Design review of a nanobody against HslJ

The target was heat shock protein HslJ from Marinimicrobium: MRRTMRAFKTLALMALALSAVTACQSFRTAAEQQSGPSLSEFQGSWRVVALSGDELDSSSHAFVEFSEPPRLTGNGGCNRFFGVYQYDESGLRIDSSLGSTRMACAAPVMAQEARMFELLPQAIAVQLTGSDVLVLKDADGTELLRATRQP

The starting nanobody, numbered sequentially along the chain like the target, was: QVQLQESGGGLVQAGGSLRLSCAASGNTFYIVVMGWYRQAPGKERELVASIFIDGVTEYADSVKGRFTISRDNAKNTVYLQMNSLKPEDTAVYYCAAKDLSARLLLFDRPSDVQYWGQGTQVTVSS

Predicted structure:
């Protein structure tokens, strides 16, 4: 009876120690995968090619431009727009108060533009693939906008 | 608030050139468009040229090819280079601006302007 109880206690302590090490490794891996580009790497003009995974027509002229902070400019496909952004260790923030011109275009173009203006302020994270593909993501890691660098 | 200070007006002979400057001060990082209006004696104030922070420019037909608007972002300053001046260009020239608080960013009428300078006289003699 005394020898069997000591062996069981020793095995239980080793199992608990292994479980704690595994949990710490999982936290480290998740934290290390959340890095974004530097400001200088993603500044520039970006032609929008998809909104929430829905690809835009290749004739679309929608784009965003990240200039020196806080200046955000672009075109939603019909209207030029202007906003304020910040980018730091906490990620991307775009002020929800976007200003725009007030041109009328065909209804599908206007709907696309309204969608883009709704999505932009939700962006928290920036991802670059090479130097040429920009993805803006929300807090959950969901793709909001995909764009390609333009000259 | 934004304050606009013009300079560079004066008397010039027809065919001559002038360069107007307008420096913005105050809470200027929200300015999205700056430009120049002018008012000749007995006439309404009219848009001469505008420039948005995205670089898009507009000109009155009467000045196209003769006047050039430009912006120095580092100095919060807009310039109007006026070449081939005519007696008809004689007016008080007003710097004008609008910031992002307006949301609707039209700038082709005086009622669209949010901030005015004090004006600078340009006189073109024959």
């Amino acid at each position: 009876m005394r020898r069997t109880m000591r062996a069981f206690k020793t095995l239980a302590l080793m199992a608990l120690a292994l479980s704690a090490v595994t949990a710490c490794q999982s936290f480290r891996t998740a934290a290390e995968q959340q890095s974004g580009p530097s400001l200088s790497e993603f500044q520039g003009s970006w032609r929008v090619v998809a909104l929430s995974g829905d690809e835009l027509d290749s004739s679309s002229h929608a784009f965003v431009e990240f200039s020196e902070p806080p200046r955000l400019t672009g075109n939603g496909g019909c209207n030029r727009f202007f906003g304020v952004y910040q980018y730091d260790e906490s990620g991307l923030r775009i002020d929800s108060s976007l200003g725009s011109t007030r041109m009328a275009c065909a209804a599908p173009v206007m709907a696309q533009e309204a969608r883009m203006f709704e999505l932009l302020p939700q962006a928290i994270a920036v991802q670059l693939t090479g130097s040429d593909v920009l993805v803006l993501k929300d807090a959950d890691g969901t793709e909001l906008l995909r764009a390609t660098r333009q000259p | 608030q934004v304050q606009l200070q013009e300079s560079g007006g004066g008397l010039v002979q027809a065919g001559g050139s002038l360069r107007l400057s307008c420096a913005a001060s105050g809470n200027t990082f929200y300015i999205v468009v700056m430009g120049w209006y002018r008012q000749a004696p007995g006439k309404e104030r009219e848009l001469v040229a505008s420039i948005f922070i995205d670089g898009v420019t507009e000109y009155a037909d009467s000045v196209k090819g003769r006047f050039t608007i430009s912006r120095d972002n580092a100095k919060n300053t807009v310039y109007l280079q006026m070449n081939s001046l005519k007696p008809e260009d004689t007016a008080v020239y007003y710097c004008a601006a609008k910031d992002l608080s307006a949301r609707l960013l039209l700038f082709d009428r005086p009622s669209d302007v949010q901030y005015w300078g004090q004006g600078t006289q340009v006189t073109v003699s024959s």

All structures and binding effects described here are computed estimates that experiments would have to confirm.

Step 1. The predicted effect of F52→W and V56→S, made together in the binder's CDR2, was strongly negative. In the starting design, F52 lay against target R80 and F82, and V56 also rested on R80. The variant could not be placed reliably on the target, so its contacts were unknown. One change enlarged an aromatic ring and the other replaced a nonpolar side chain with a small polar one, but this step could not separate their effects. Both were discarded.

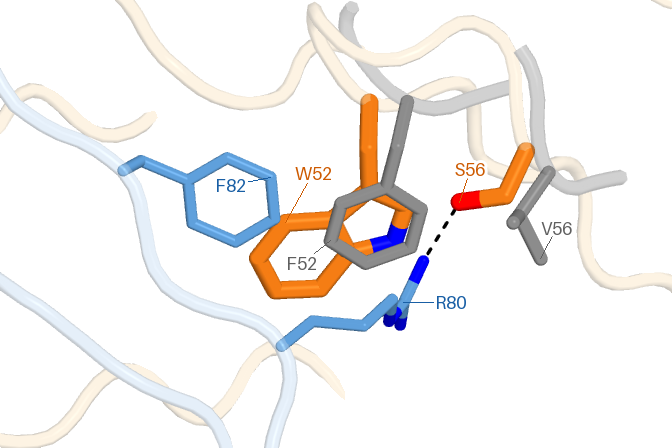
Binder changes F52→W and V56→S beside target R80 and F82, with old side chains in gray, new ones in orange and target residues in blue. In every panel, a dashed line is a polar contact in that particular model; the text goes by what most predictions agree on, which may be fewer bonds.

Step 2. V32→T in CDR1 lowered the binder's predicted affinity. V32 had sat against the ring of target F82, whereas the variant had no dependable docked position. Threonine is close to valine in shape but trades a methyl group for a hydroxyl, so the result suggested that polarity was unwelcome beside this ring. The starting design remained the parent sequence.

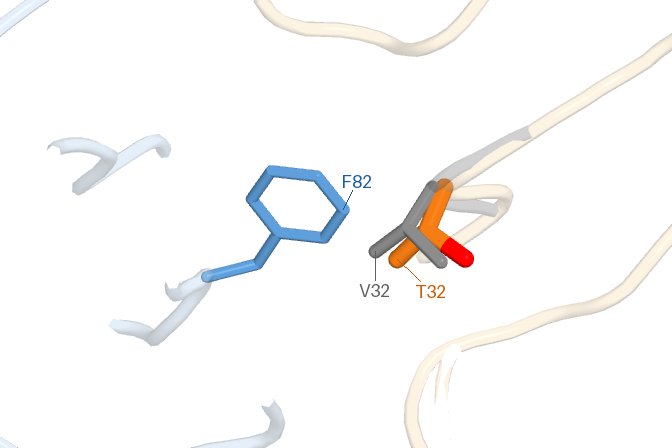
Binder change V32→T beside target F82.

Step 3. For the variant with F29→M in CDR1 and F52→I in CDR2, modelled binding deteriorated sharply. Binder F29 had covered target P70, and binder F52 had met target R80 and F82. No trustworthy complex emerged once both rings were replaced by aliphatic side chains. Flat aromatic faces pair well with proline, arginine and other rings, so either loss could have mattered. Neither change was kept.

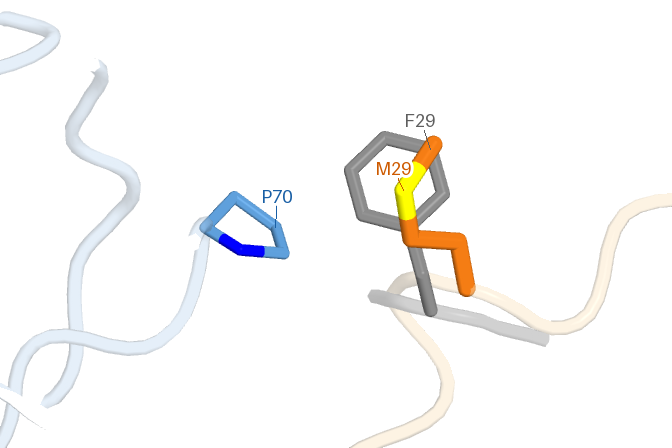
Binder change F29→M beside target P70.

Step 4. L105→K within the binder's CDR3 strongly disfavored predicted binding. L105 had nestled against target F82, G99 and S100, while its backbone formed a hydrogen bond with the backbone of S100. With lysine, the binder's placement became uncertain. A charged, flexible side chain was probably a poor substitute for the compact nonpolar bulk that leucine supplied there. The parent sequence kept L105.

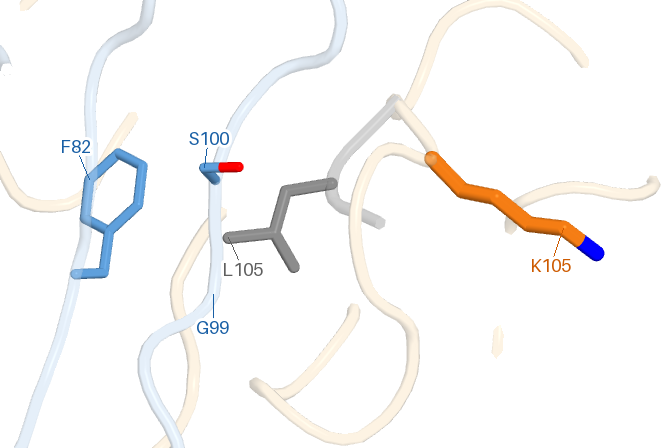
Binder change L105→K near target F82, G99 and S100, with the variant laid onto the earlier design's pose.

Step 5. The computed effect of L100→T in CDR3 was negative. Binder L100 had lain over target F82 and G83, and the variant gave no reliable binding geometry. Glycine has no side chain, leaving a flat patch of strand that leucine can cover. The shorter, more polar threonine likely covered it less well, and the change was dropped.

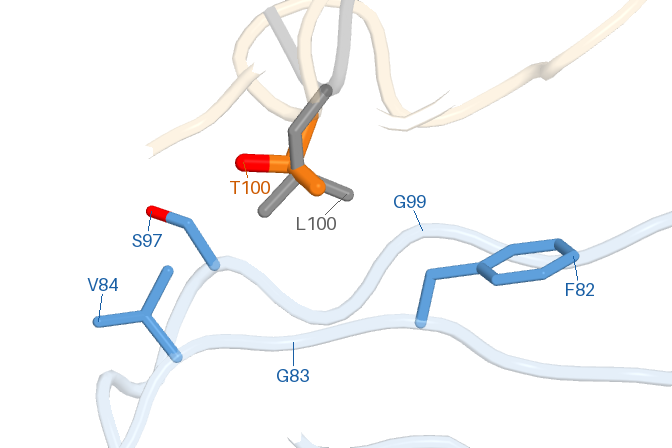
Binder change L100→T near target F82, G83, V84, S97 and G99.

Step 6. Together, A102→R and L104→I in CDR3 raised the predicted affinity. Binder A102 had made no consistent contact, and the arginine replacing it only grazed target G99. Binder I104 leaned on target R102, as L104 had. These small differences did not explain the gain, and neither change could be credited separately. Both were carried forward in the new parent sequence.

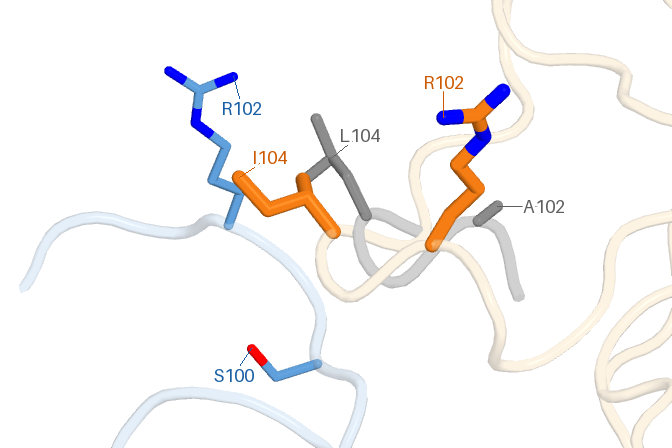
Binder changes L104→I and A102→R near target S100 and R102.

Step 7. For the L106→F variant in CDR3, modelled binding deteriorated. Leucine had just brushed target R102, and phenylalanine did no more. An aromatic ring can stack on arginine, but no such pairing developed, and the contacts left the decline unexplained. L106 was retained.

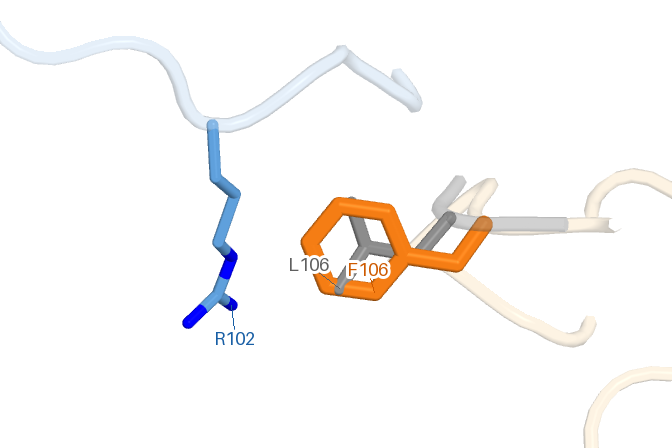
Binder change L106→F near target R102.

Step 8. D108→E in CDR3 had an essentially neutral influence on predicted binding. Neither aspartate nor glutamate engaged the target consistently. The change preserved the negative charge and added one methylene group away from the contact surface, which plausibly accounted for the indifference. The parent sequence stayed as it was.

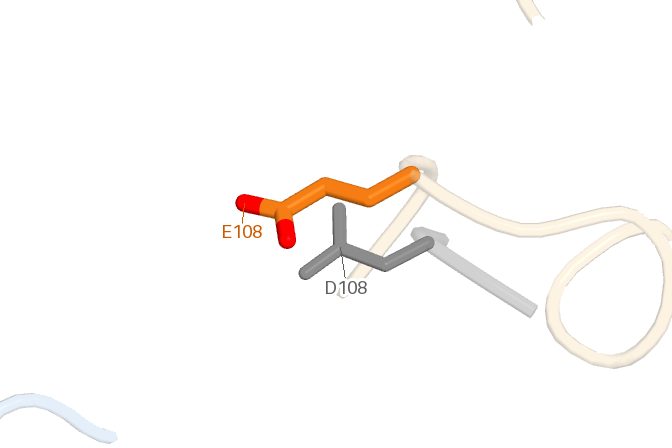
Binder change D108→E, with no target residue close enough to be drawn.

Step 9. The predicted effect of F52→M in CDR2 was negative. In the parent sequence, binder F52 now contacted target F82 but no longer R80. Methionine still reached F82, but the neighboring binder residues I53 and D54 both lost their hold on target T73. This suggested that a broad, rigid ring at position 52 helped seat the whole loop in a way that a flexible chain could not. The change was set aside.

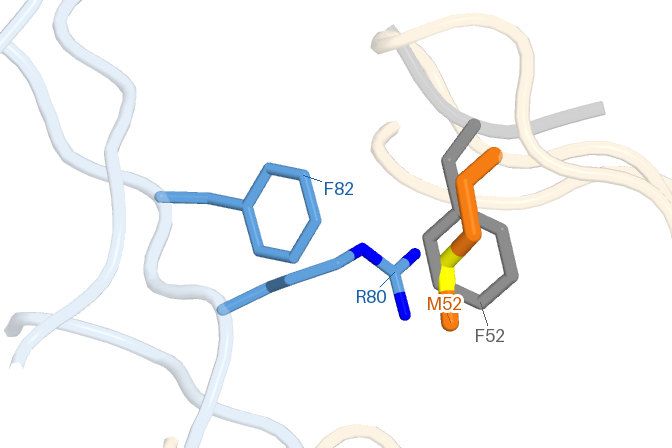
Binder change F52→M beside target R80 and F82.

Step 10. F52→W, this time on its own, raised the predicted affinity by a large margin. Where phenylalanine had touched only target F82, tryptophan spanned both F82 and R80. Its larger ring system probably offered enough surface to serve the aromatic partner and the arginine at once. The result pointed to V56→S as the likely liability in step 1, although the two backgrounds also differed at binder positions 102 and 104. W52 joined the parent sequence.

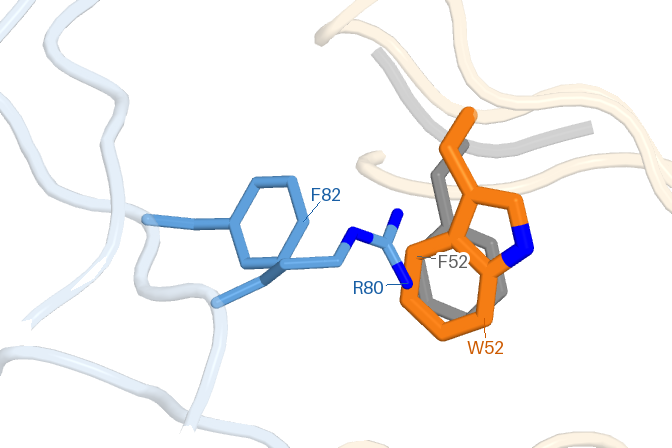
Binder change F52→W beside target R80 and F82.

Step 11. For the variant with V32→F in CDR1 and R103→L in CDR3, modelled binding deteriorated severely. Binder V32 had contacted target F82, and binder R103 had shared a backbone hydrogen bond with target S100. The variant could not be docked with any certainty. Phenylalanine may have crowded a space suited to valine, or leucine may have disturbed the loop that presented the hydrogen bond. Their contributions could not be separated, and both were discarded.

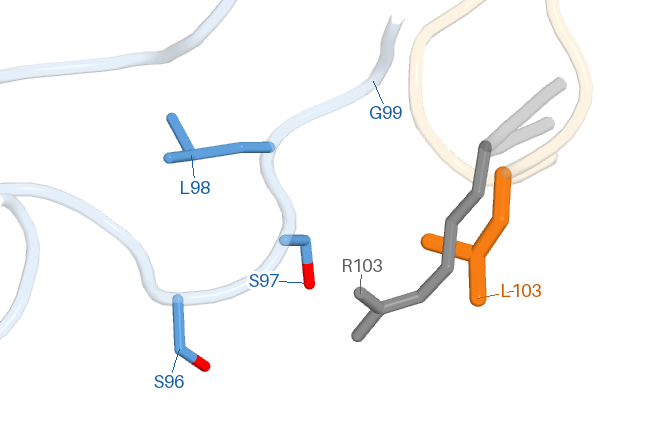
Binder change R103→L near target S96, S97, L98 and G99.

Step 12. D108→E, tried again in the parent sequence that now carried W52, left predicted binding about the same. As before, neither acidic side chain made a lasting contact with the target. The length of this CDR3 side chain therefore seemed to matter little in either background, and D108 stayed.

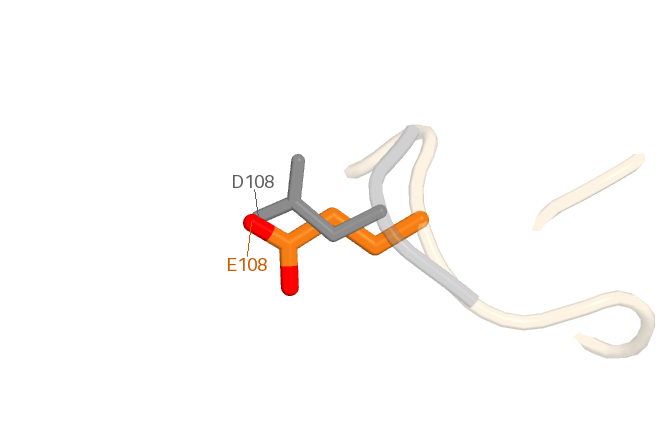
Binder change D108→E, with no target residue near enough to appear.

Step 13. The computed effect of L105→G in CDR3 was strongly negative. Leucine had contacted target F82, G99 and S100 and made a backbone hydrogen bond with S100, whereas glycine merely skimmed S100 and T101. Binder I104 shifted from target R102 onto F82 and G99, and binder R103 also lost its backbone bond to S100. The loop thus appeared to rearrange to fill the vacancy, at the cost of both hydrogen bonds. Taken with step 4, this implied that the leucine side chain anchored the backbone pairing, and L105 was kept.

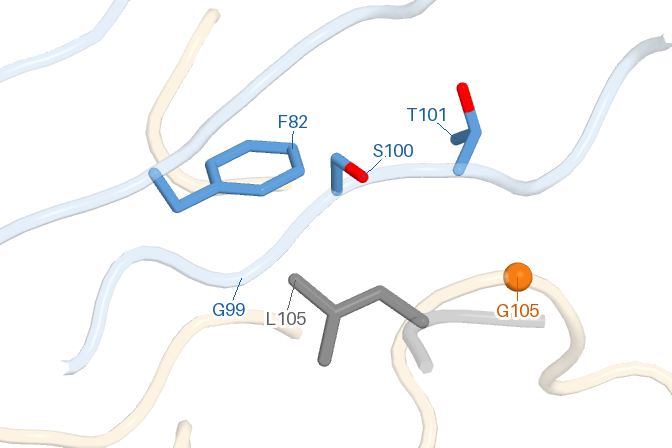
Binder change L105→G near target F82, G99, S100 and T101.

Step 14. D54→E in CDR2 lowered the predicted affinity. Like aspartate, glutamate formed a salt bridge with target R80 and lay against T73 and F82, but binder I53 lost contact with T73. The longer side chain may have maintained the salt bridge only by nudging the loop outward, so matching the charge was apparently not enough. The parent sequence kept D54.

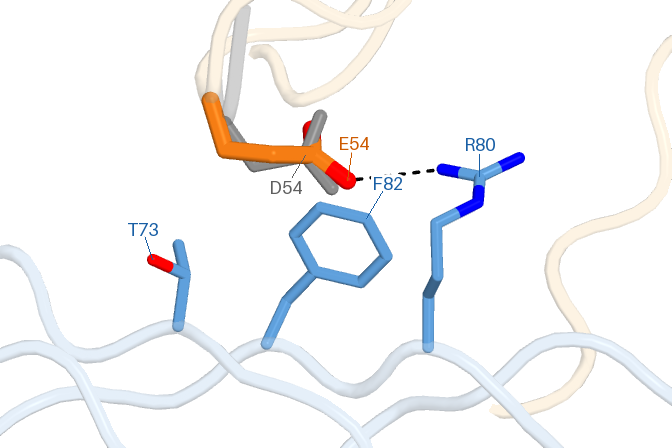
Binder change D54→E beside target T73, R80 and F82.

Step 15. For the K98→A variant at the base of CDR3, modelled binding improved. Neither lysine nor alanine made steady contact with the target. Elsewhere, binder F29 gained a contact with target V84, while binder L105 lost its side-chain contact with target S100 but kept the backbone bond. The benefit was presumably indirect, perhaps from the loops settling differently or from less positive charge facing an arginine-rich site. The change was carried forward.

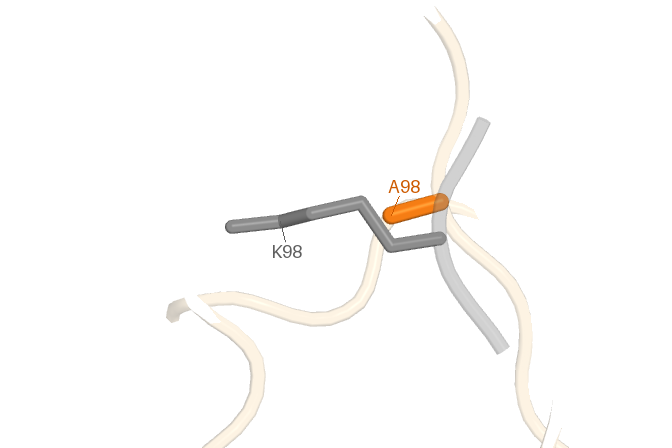
Binder change K98→A, with no target residue close enough to be drawn.

The design from step 15 was the best overall. It carried F52→W, K98→A, A102→R and L104→I, had a confidently modelled interface, and was predicted to bind far better than the starting design.

Its sequence was: QVQLQESGGGLVQAGGSLRLSCAASGNTFYIVVMGWYRQAPGKERELVASIWIDGVTEYADSVKGRFTISRDNAKNTVYLQMNSLKPEDTAVYYCAAADLSRRILLFDRPSDVQYWGQGTQVTVSS

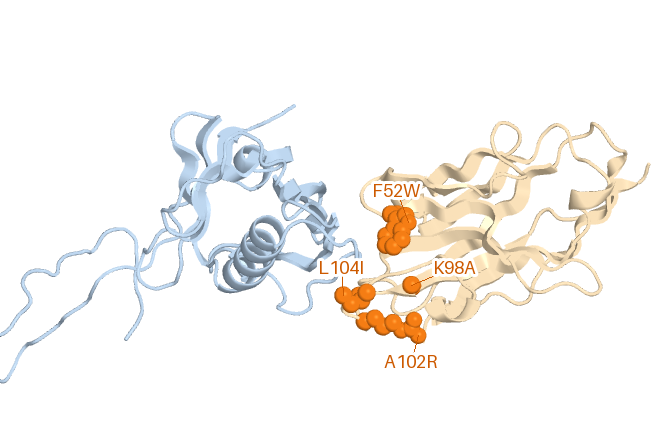
The whole final complex, with the target in pale blue, the binder in pale orange and the side chains that differ from the start as orange spheres.

The predictions favored a binder built around target F82, which was contacted by binder V32, W52, I53, D54, L100 and L105. Position 52 did best with a large aromatic ring that also reached target R80, and position 54 with the short acid aspartate, salt-bridged to the same arginine. Valine at 32 and leucine at 100 and 105 supplied the preferred nonpolar cover, with binder residues 103 and 105 pairing their backbones with target S100. Around this core, binder F29 and Y30 covered target V84, F29 also met P70, and Y30 formed a hydrogen bond with D95. Binder V56 rested on target R80 and binder I104 on target R102, though none of these outer positions was tested alone. Away from direct contact, alanine was preferred to lysine at binder position 98.

The predictions argued against polar or charged replacements around target F82, against removing the side chain at binder position 105 or the ring at 52, and against lengthening the acid at 54 or placing phenylalanine at 106. Serine at 56 was suspect but never isolated. Overall, they favored close-fitting nonpolar side chains around target F82, held between a salt bridge to target R80 and backbone hydrogen bonds to target S100.